The target was a short-chain dehydrogenase from Araneoidea, possibly a single domain of it.

Target sequence: MAKFLGKVALITGASSGIGAGTAALFASLGCNLSLTGRNSQNLDKVIKDCKKAAGIDNNIFKVIGDVSKESDMKKILESTLNHFGKLDILATL

Starting nanobody, numbered sequentially along the chain: QVQLQESGGGSVQPGGSLTLSCAASGYTSDSYFSGWFRQAPGKENEGVAAIDTYNGAATYADSVKGRFTISRDNAKDTVYLRMNSLKPEDTAIYYCASLSPLEGAPLYKLYWGQGTQVTVSS

Co-folded model of the target and the binder:
């Protein structure tokens, strides 16, 4: 179901656990994603899973940062907005 | 603020039944969908069931189709997961989630409960 086709979702904590599962879900619903976490290699793995779940060539953006730091969270939001021009869905843990 | 509280978890024997509840409070009138996720030991989080708040359409993971039913009582802002024919592989922490408007912004936020344990064993 492409219910969210074209929507932009920022997924924090995307490296593993609930965050990774959430990312795959929103990809399967048609979202373009901004994925953030502390470990670039873990995020790359999640991106591959999200591409498979989407079944389309959606736009997935990676931003490395520590969401517990306000300066990093600000940078993550700014990078997401700069890349996509909007933000529709916020999935934080 | 949206708050979600799960209840109804517990231990049952294989073949048994449980009904989970997710009571929502705060600003929930315009939620886009509600659903249940689960995380079993050593496994990734997976979506279990979701219900579209607008049209009531339900979707299910293949592993639970025919056994689980999601429903929503809009008057009580409560989402239910009726689980029948439970199997040991259904053992997990079950989280409810709601995709709801964020007050003061033109965007939706995914809200989570704290989780409730379901254990299926002899």
């Amino acid at each position: 179901m492409a219910k969210f086709l074209g929507k932009v979702a920022l997924i924090t904590g995307a490296s593993s656990g609930i965050g990774a599962g959430t990312a795959a879900l929103f990809a399967s619903l048609g979202c373009n994603l901004s994925l953030t976490g502390r470990n670039s290699q873990n995020l790359d793995k999640v991106i591959k899973d999200c591409k498979k779940a989407a079944g389309i060539d959606n736009n997935i953006f990676k931003v490395i940062g520590d969401v517990s730091k306000e300066s990093d969270m600000k940078k993550i939001l700014e990078s997401t907005l700069n890349h996509f021009g909007k933000l529709d869905i916020l999935a934080t843990l | 603020q949206v708050q979600l509280q799960e209840s109804g978890g517990g231990s049952v024997q294989p073949g048994g039944s449980l009904t989970l509840s997710c009571a929502a409070s705060g600003y929930t009138s315009d939620s886009y969908f509600s659903g249940w996720f689960r995380q079993a030991p050593g496994k990734e989080n997976e979506g279990v069931a979701a219900i579209d708040t607008y049209n009531g359409a339900a979707t299910y993971a293949d592993s639970v189709k025919g056994r689980f039913t999601i429903s929503r009582d809009n008057a009580k802002d409560t989402v239910y997961l009726r689980m029948n024919s439970l199997k040991p592989e259904d053992t997990a922490i079950y989280y409810c989630a709601s995709l709801s408007p964020l007050e003061g912004a033109p965007l939706y936020k995914l809200y989570w409960g704290q989780g409730t344990q379901v254990t299926v064993s002899s």

All structures and effects on binding described here were computed predictions, not measurements.

The first design combined Asp52Glu in the nanobody's CDR2 with Leu107Tyr and Tyr108Ser in CDR3. Asp52 had formed a salt bridge with target Lys3, Leu107 had rested on target Asp88, and Tyr108 had made backbone hydrogen bonds with target Asp88 and Leu90. The set was predicted to be tolerated, and the starting sequence remained the baseline. Glu52 and Ser108 preserved those bonds, and Tyr107 also reached target Leu87 and Leu90, perhaps offsetting packing lost in CDR1.

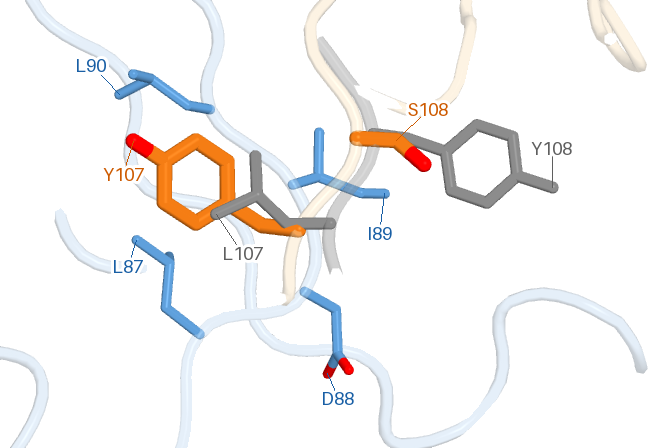
Leu107Tyr and Tyr108Ser beside target Leu87 to Leu90, with old side chains gray, new ones orange and target residues blue. The close-ups each come from a single predicted structure, whose polar contacts are dashed; only those that persist from model to model count as bonds in the text.

Phe33Leu shrank a CDR1 side chain that had lain against target Phe4 and Phe26. It was predicted to be tolerated and was not adopted. Leu33 reached only Phe4, suggesting that the contact with Phe26 was dispensable here.

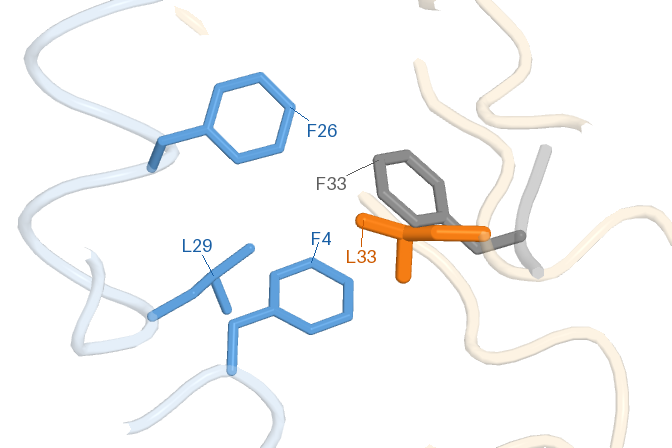
Phe33Leu near target Phe4, Phe26 and Leu29.

Asp52Glu and Leu107Tyr returned with Tyr108Lys, again altering the contacts with target Lys3, Asp88 and Leu90. This version was predicted to be damaging, and no reliable binding arrangement emerged. It differed from the first design only in having lysine for serine at 108, which implicated the positive side chain despite the nearby target Asp88.

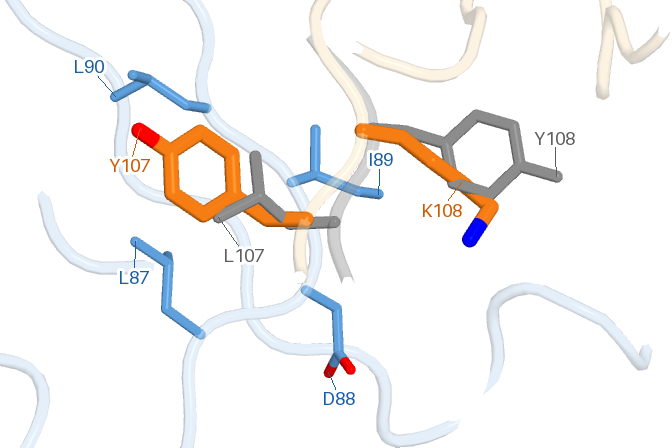
Leu107Tyr and Tyr108Lys beside target Leu87 to Leu90.

Phe33Tyr, Leu99His and Leu110Met changed the nanobody residues gathered around target Phe26. Leu99 had also touched target Phe4 and Ile89, while Leu110 had touched target Ala91 and paired with the Leu90 backbone. The prediction was strongly damaging, with no dependable placement. Polar groups may have suited this greasy patch poorly, though no substitution was isolated.

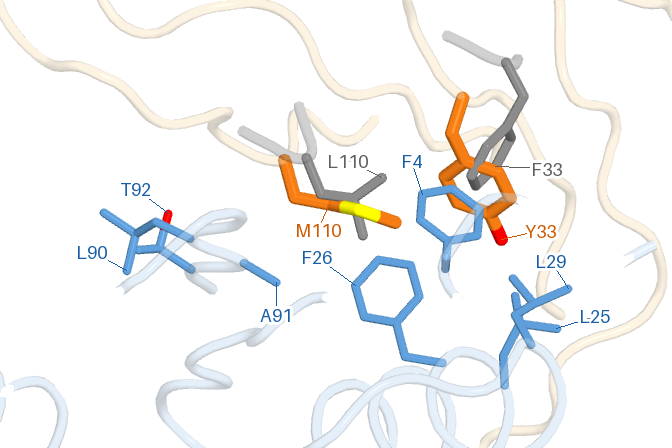
Phe33Tyr and Leu110Met around target Phe4, Phe26, Leu90 and Ala91.

Phe33Met, Tyr108Arg and Leu110Thr replaced a residue that had covered target Phe4 and Phe26, along with both that had paired with the backbone of target Asp88 and Leu90. Together they were predicted to be severely damaging. The complex was too uncertain to interpret, although Arg108 echoed the earlier lysine.

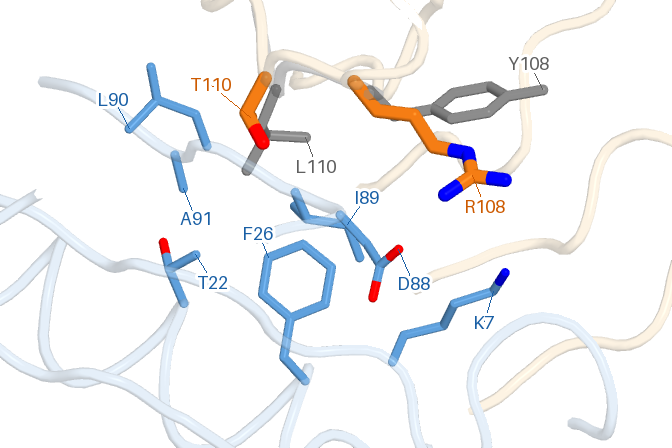
Tyr108Arg and Leu110Thr near target Phe26 and Asp88 to Ala91.

Leu107Arg alone put a positive charge where leucine had leaned on target Asp88. It was predicted to be damaging, and the model could not place the nanobody with confidence. A neighbouring acid was evidently not enough to favor arginine, possibly because this position depended on nonpolar packing.

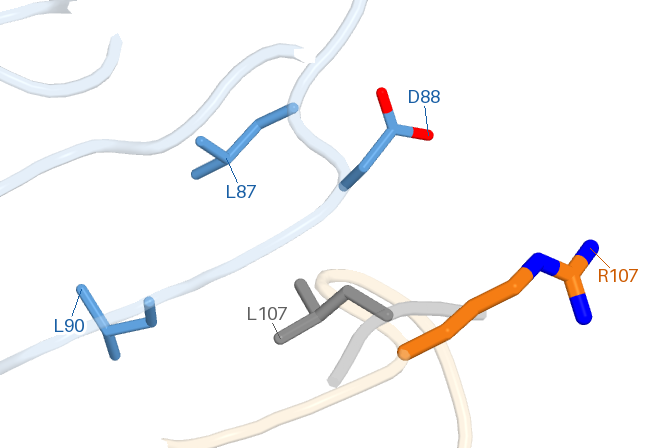
Leu107Arg beside target Leu87, Asp88 and Leu90.

Tyr32Glu, Phe33Leu and Tyr108Met came next. Tyr32 had lain against target Lys3 and Phe4, Phe33 against target Phe4 and Phe26, and Tyr108 along the target's Asp88 and Leu90 backbone. The combination was predicted to be advantageous and became the baseline. Glu32 added a salt bridge and a backbone hydrogen bond to Lys3, Leu33 stayed on Phe4, and Met108 kept the pairing. Charge complementarity was a plausible reason, but Glu32 was not tested alone.

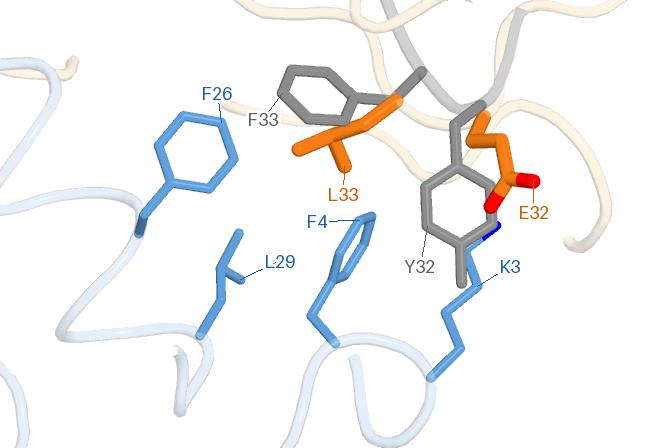
Tyr32Glu and Phe33Leu near target Lys3, Phe4, Phe26 and Leu29.

Ala57Ser added a hydroxyl at a CDR2 position with no persistent target contact. It was predicted to be tolerated, leaving the baseline unchanged. Ser57 only grazed target Met1, probably too lightly to matter.

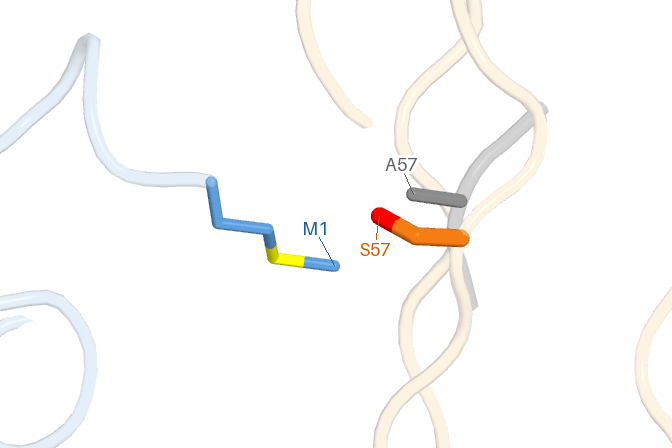
Ala57Ser beside target Met1.

Glu32Asp shortened the acid bound to target Lys3, Leu99Ile reshaped the residue on target Phe4, Phe26 and Ile89, and Leu107Tyr enlarged the one on target Asp88 and Leu90. This design was predicted to be damaging. Asp32 kept its polar bonds but lost its packing on Lys3, and Ile99 no longer reached Ile89. Those losses may have outweighed Tyr107's added contact with target Leu87.

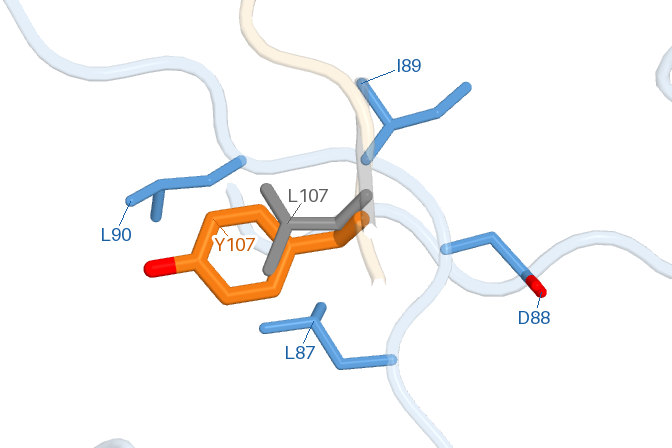
Leu107Tyr beside target Leu87 to Leu90.

Tyr54Asp introduced an acid in CDR2, where tyrosine had made no lasting contact. This single substitution was predicted to be advantageous and entered the baseline. Asp54 formed a salt bridge with target Lys3, while the nanobody's Glu32 lost its own. The lysine may have been better served from this side.

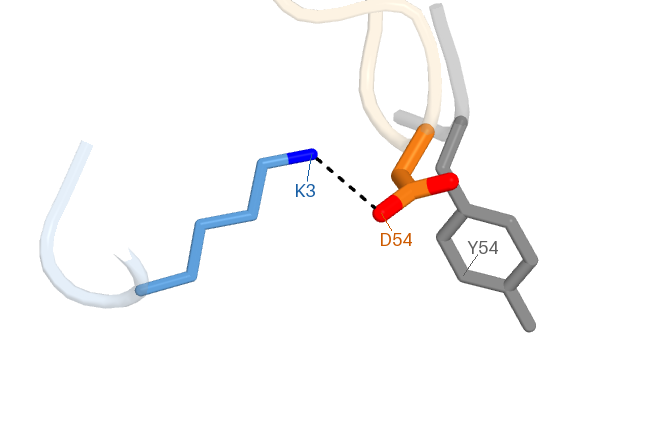
Tyr54Asp beside target Lys3.

Thr59Ser, Pro106Arg and Leu107Lys changed residues that had skimmed target Met1, skimmed target Leu87 and rested on target Asp88, respectively. They were predicted to be strongly damaging. Ser59 behaved much as before, Arg106 made no stable contact, and Lys107 moved to Leu87. A salt bridge between framework Glu44 and target Lys45 also vanished. Added positive charge or loss of the proline's rigidity may have disturbed CDR3.

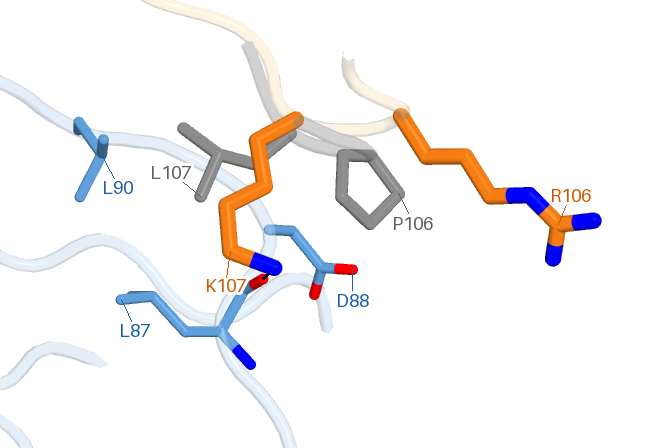
Pro106Arg and Leu107Lys near target Leu87, Asp88 and Leu90.

Leu33Trp enlarged the residue on target Met1 and Phe4, Asp54Asn neutralized a partner of target Lys3, and Leu107Asn made the contact with target Asp88 polar. The result was predicted to be severely damaging. Trp33 spread over target Lys3, Phe4, Leu25 and Leu29, and Asn107 hydrogen-bonded to the target's Leu87 backbone, but Asn54 scarcely met Lys3. The new contacts apparently could not compensate for the lost salt bridge or leucines.

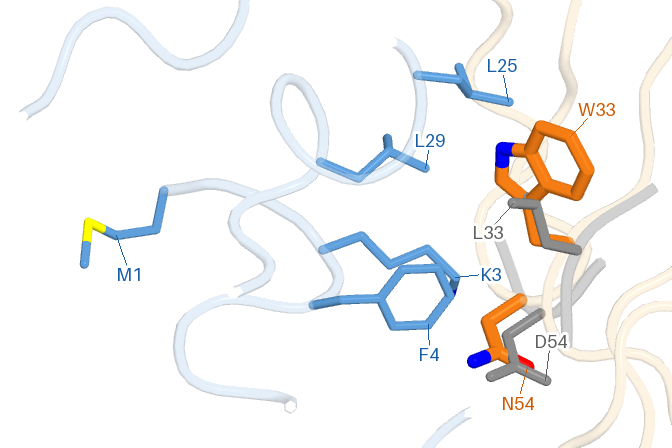
Leu33Trp and Asp54Asn near target Met1, Lys3, Phe4, Leu25 and Leu29.

Asp52Asn, Asp54Glu and Ala57Leu reworked CDR2, where both aspartates had bridged to target Lys3, Asp52 had packed on target Met1 and Ala57 had brushed it. Here the prediction was strongly damaging. Glu54 kept its bridge, but Asn52 and Leu57 held no steady contact, and the nanobody's Glu32 lost its hydrogen bond to Lys3. Removing the acid at 52 was a likely contributor.

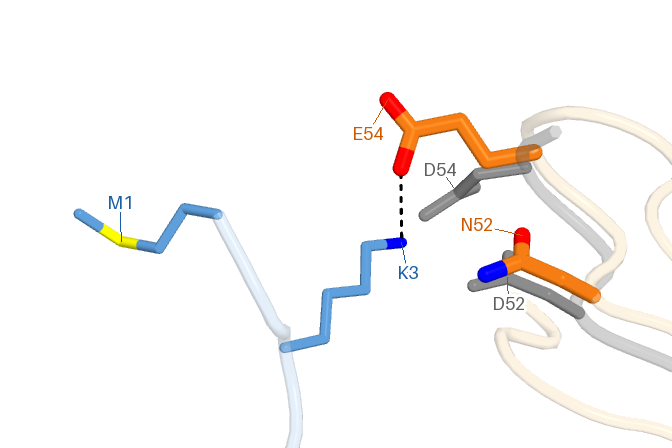
Asp52Asn and Asp54Glu near target Met1 and Lys3.

Ala50Val and Ala57Phe enlarged residues that had lightly touched target Met1 (Ala50 had also grazed target Leu25), while Leu107Asp replaced the leucine on target Asp88. The design was predicted to be severely damaging. Val50 packed on Leu25, Phe57 found no partner, and Asp107 made a backbone hydrogen bond with Asp88 but brought like charges together. That repulsion may have outweighed the contacts gained around target Lys3.

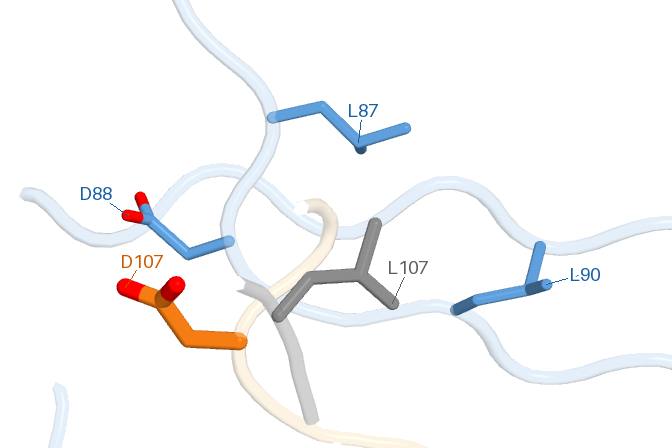
Leu107Asp beside target Leu87, Asp88 and Leu90.

Glu32Leu and Asp54Trp removed acids that had bonded to target Lys3, and Thr59Trp added bulk where threonine had skimmed target Met1. These substitutions were predicted to be damaging. Leu32 only brushed target Lys3 and Phe4, and Trp54 made no lasting contact. Trp59 reached target Leu25, which seemingly did not repay the lost polar bonds.

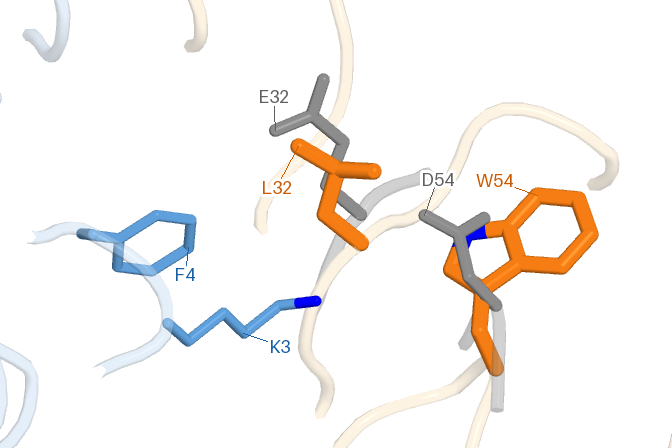
Glu32Leu and Asp54Trp near target Lys3 and Phe4.

Glu32Ser, Leu107Ala and Leu110Ile altered the residues that had engaged target Lys3, target Asp88, and target Phe26, Leu90 and Ala91, respectively. The combination was predicted to be strongly damaging. No trustworthy arrangement was obtained, so the cause remained unclear.

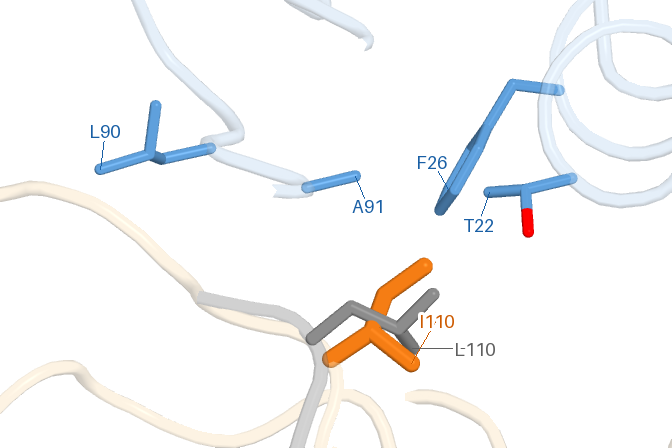
Leu110Ile near target Thr22, Phe26, Leu90 and Ala91.

Glu32Gln neutralized the residue hydrogen-bonded to target Lys3, Ala50Glu extended one that had grazed target Met1 and Leu25, and Leu110Thr shortened the one on target Phe26 and Ala91. The set was predicted to be tolerated and was not carried forward. Gln32 kept the backbone bond, suggesting that its charge was now dispensable, and Glu50 lay against Leu25. Thr110 retained the leucine's contacts and, like the nanobody's Lys109, gained a hydrogen bond to target Thr92. Threonine alone was thus unlikely to explain the earlier damaging design that contained it.

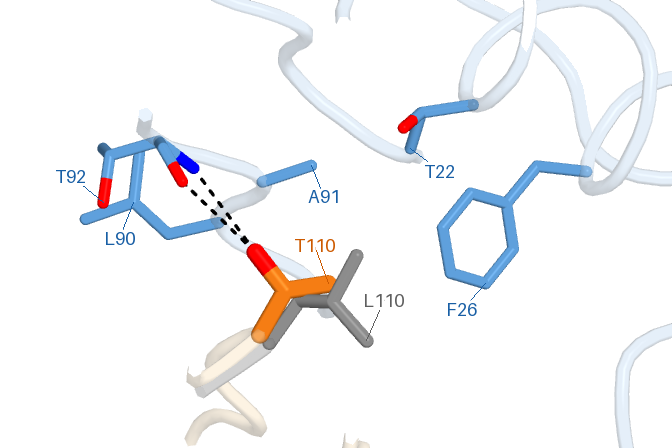
Leu110Thr near target Thr22, Phe26 and Leu90 to Thr92.

Ser31Ile and Asn55Asp changed positions without steady target contacts, and Ala57Ser changed one that had brushed target Met1. Together they were predicted to be advantageous and formed the new baseline. Ser57 hydrogen-bonded to the Met1 backbone, Asp55 lightly touched Met1, Ile31 remained uninvolved, and the nanobody's Leu107 gained contact with target Leu90. Since Ala57Ser alone had been neutral on an earlier baseline, any benefit from it probably depended on its new neighbours.

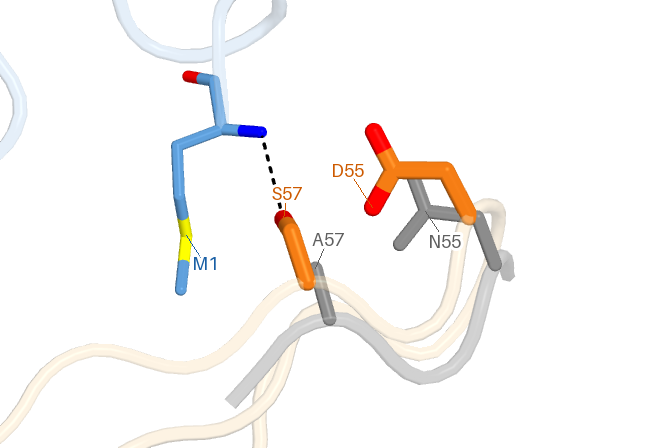
Asn55Asp and Ala57Ser beside target Met1.

Lys109Leu replaced a CDR3 residue that had skimmed target Leu90 and Thr92. It was predicted to be tolerated, and the baseline stood. Leu109 packed against Leu90, but extra nonpolar contact there apparently added little.

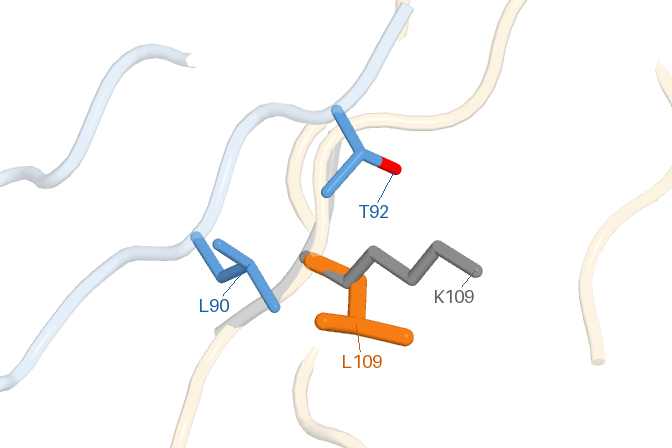
Lys109Leu beside target Leu90 and Thr92.

The best design overall carried Ser31Ile, Tyr32Glu, Phe33Leu, Tyr54Asp, Asn55Asp, Ala57Ser and Tyr108Met. It was predicted to be far more favorable than the start, with moderate confidence in the modelled interface.

Final sequence: QVQLQESGGGSVQPGGSLTLSCAASGYTSDIELSGWFRQAPGKENEGVAAIDTDDGSATYADSVKGRFTISRDNAKDTVYLRMNSLKPEDTAIYYCASLSPLEGAPLMKLYWGQGTQVTVSS

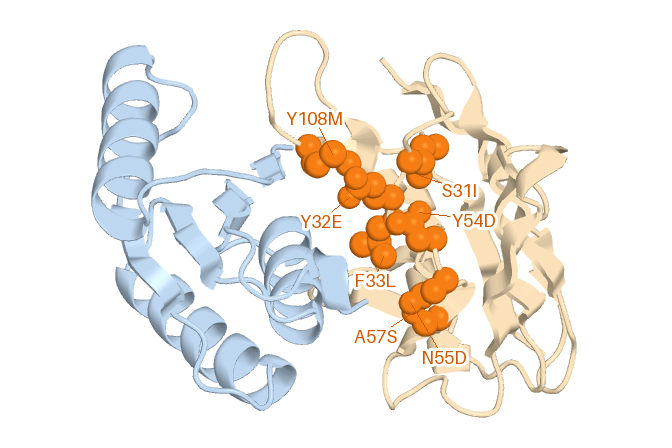
The final complex, with the target pale blue, the nanobody pale orange and side chains that differ from the start shown as orange spheres.

The predictions favored a polar, acidic surround for the target's N-terminus. Nanobody Asp52 and Asp54 bridged to target Lys3, Glu32 supplied a backbone hydrogen bond that glutamine could also make, and Asp52 and Ser57 bonded to the Met1 backbone. Designs that removed either aspartate's charge or put large hydrophobic residues at 57 fared worse, always alongside other substitutions.

Elsewhere the predictions favored mostly nonpolar packing, with nanobody Leu33 on target Met1 and Phe4, Leu99 on target Phe4, Phe26 and Ile89, and Leu110 on target Phe26 and Ala91. Framework Phe37, Asn45 and Trp112, never varied, covered the target helix from Gly17 to Leu25. Nanobody positions 108 and 110 paired with the backbone of target Asp88 and Leu90, and accepted some uncharged alternatives, while 107 did best as leucine, with tyrosine tolerated in one setting. The clearest thing to avoid was positive charge at 107 or 108, however inviting target Asp88 looked, and designs with acidic, small or polar replacements such as aspartate, alanine or asparagine at 107 were also disfavored.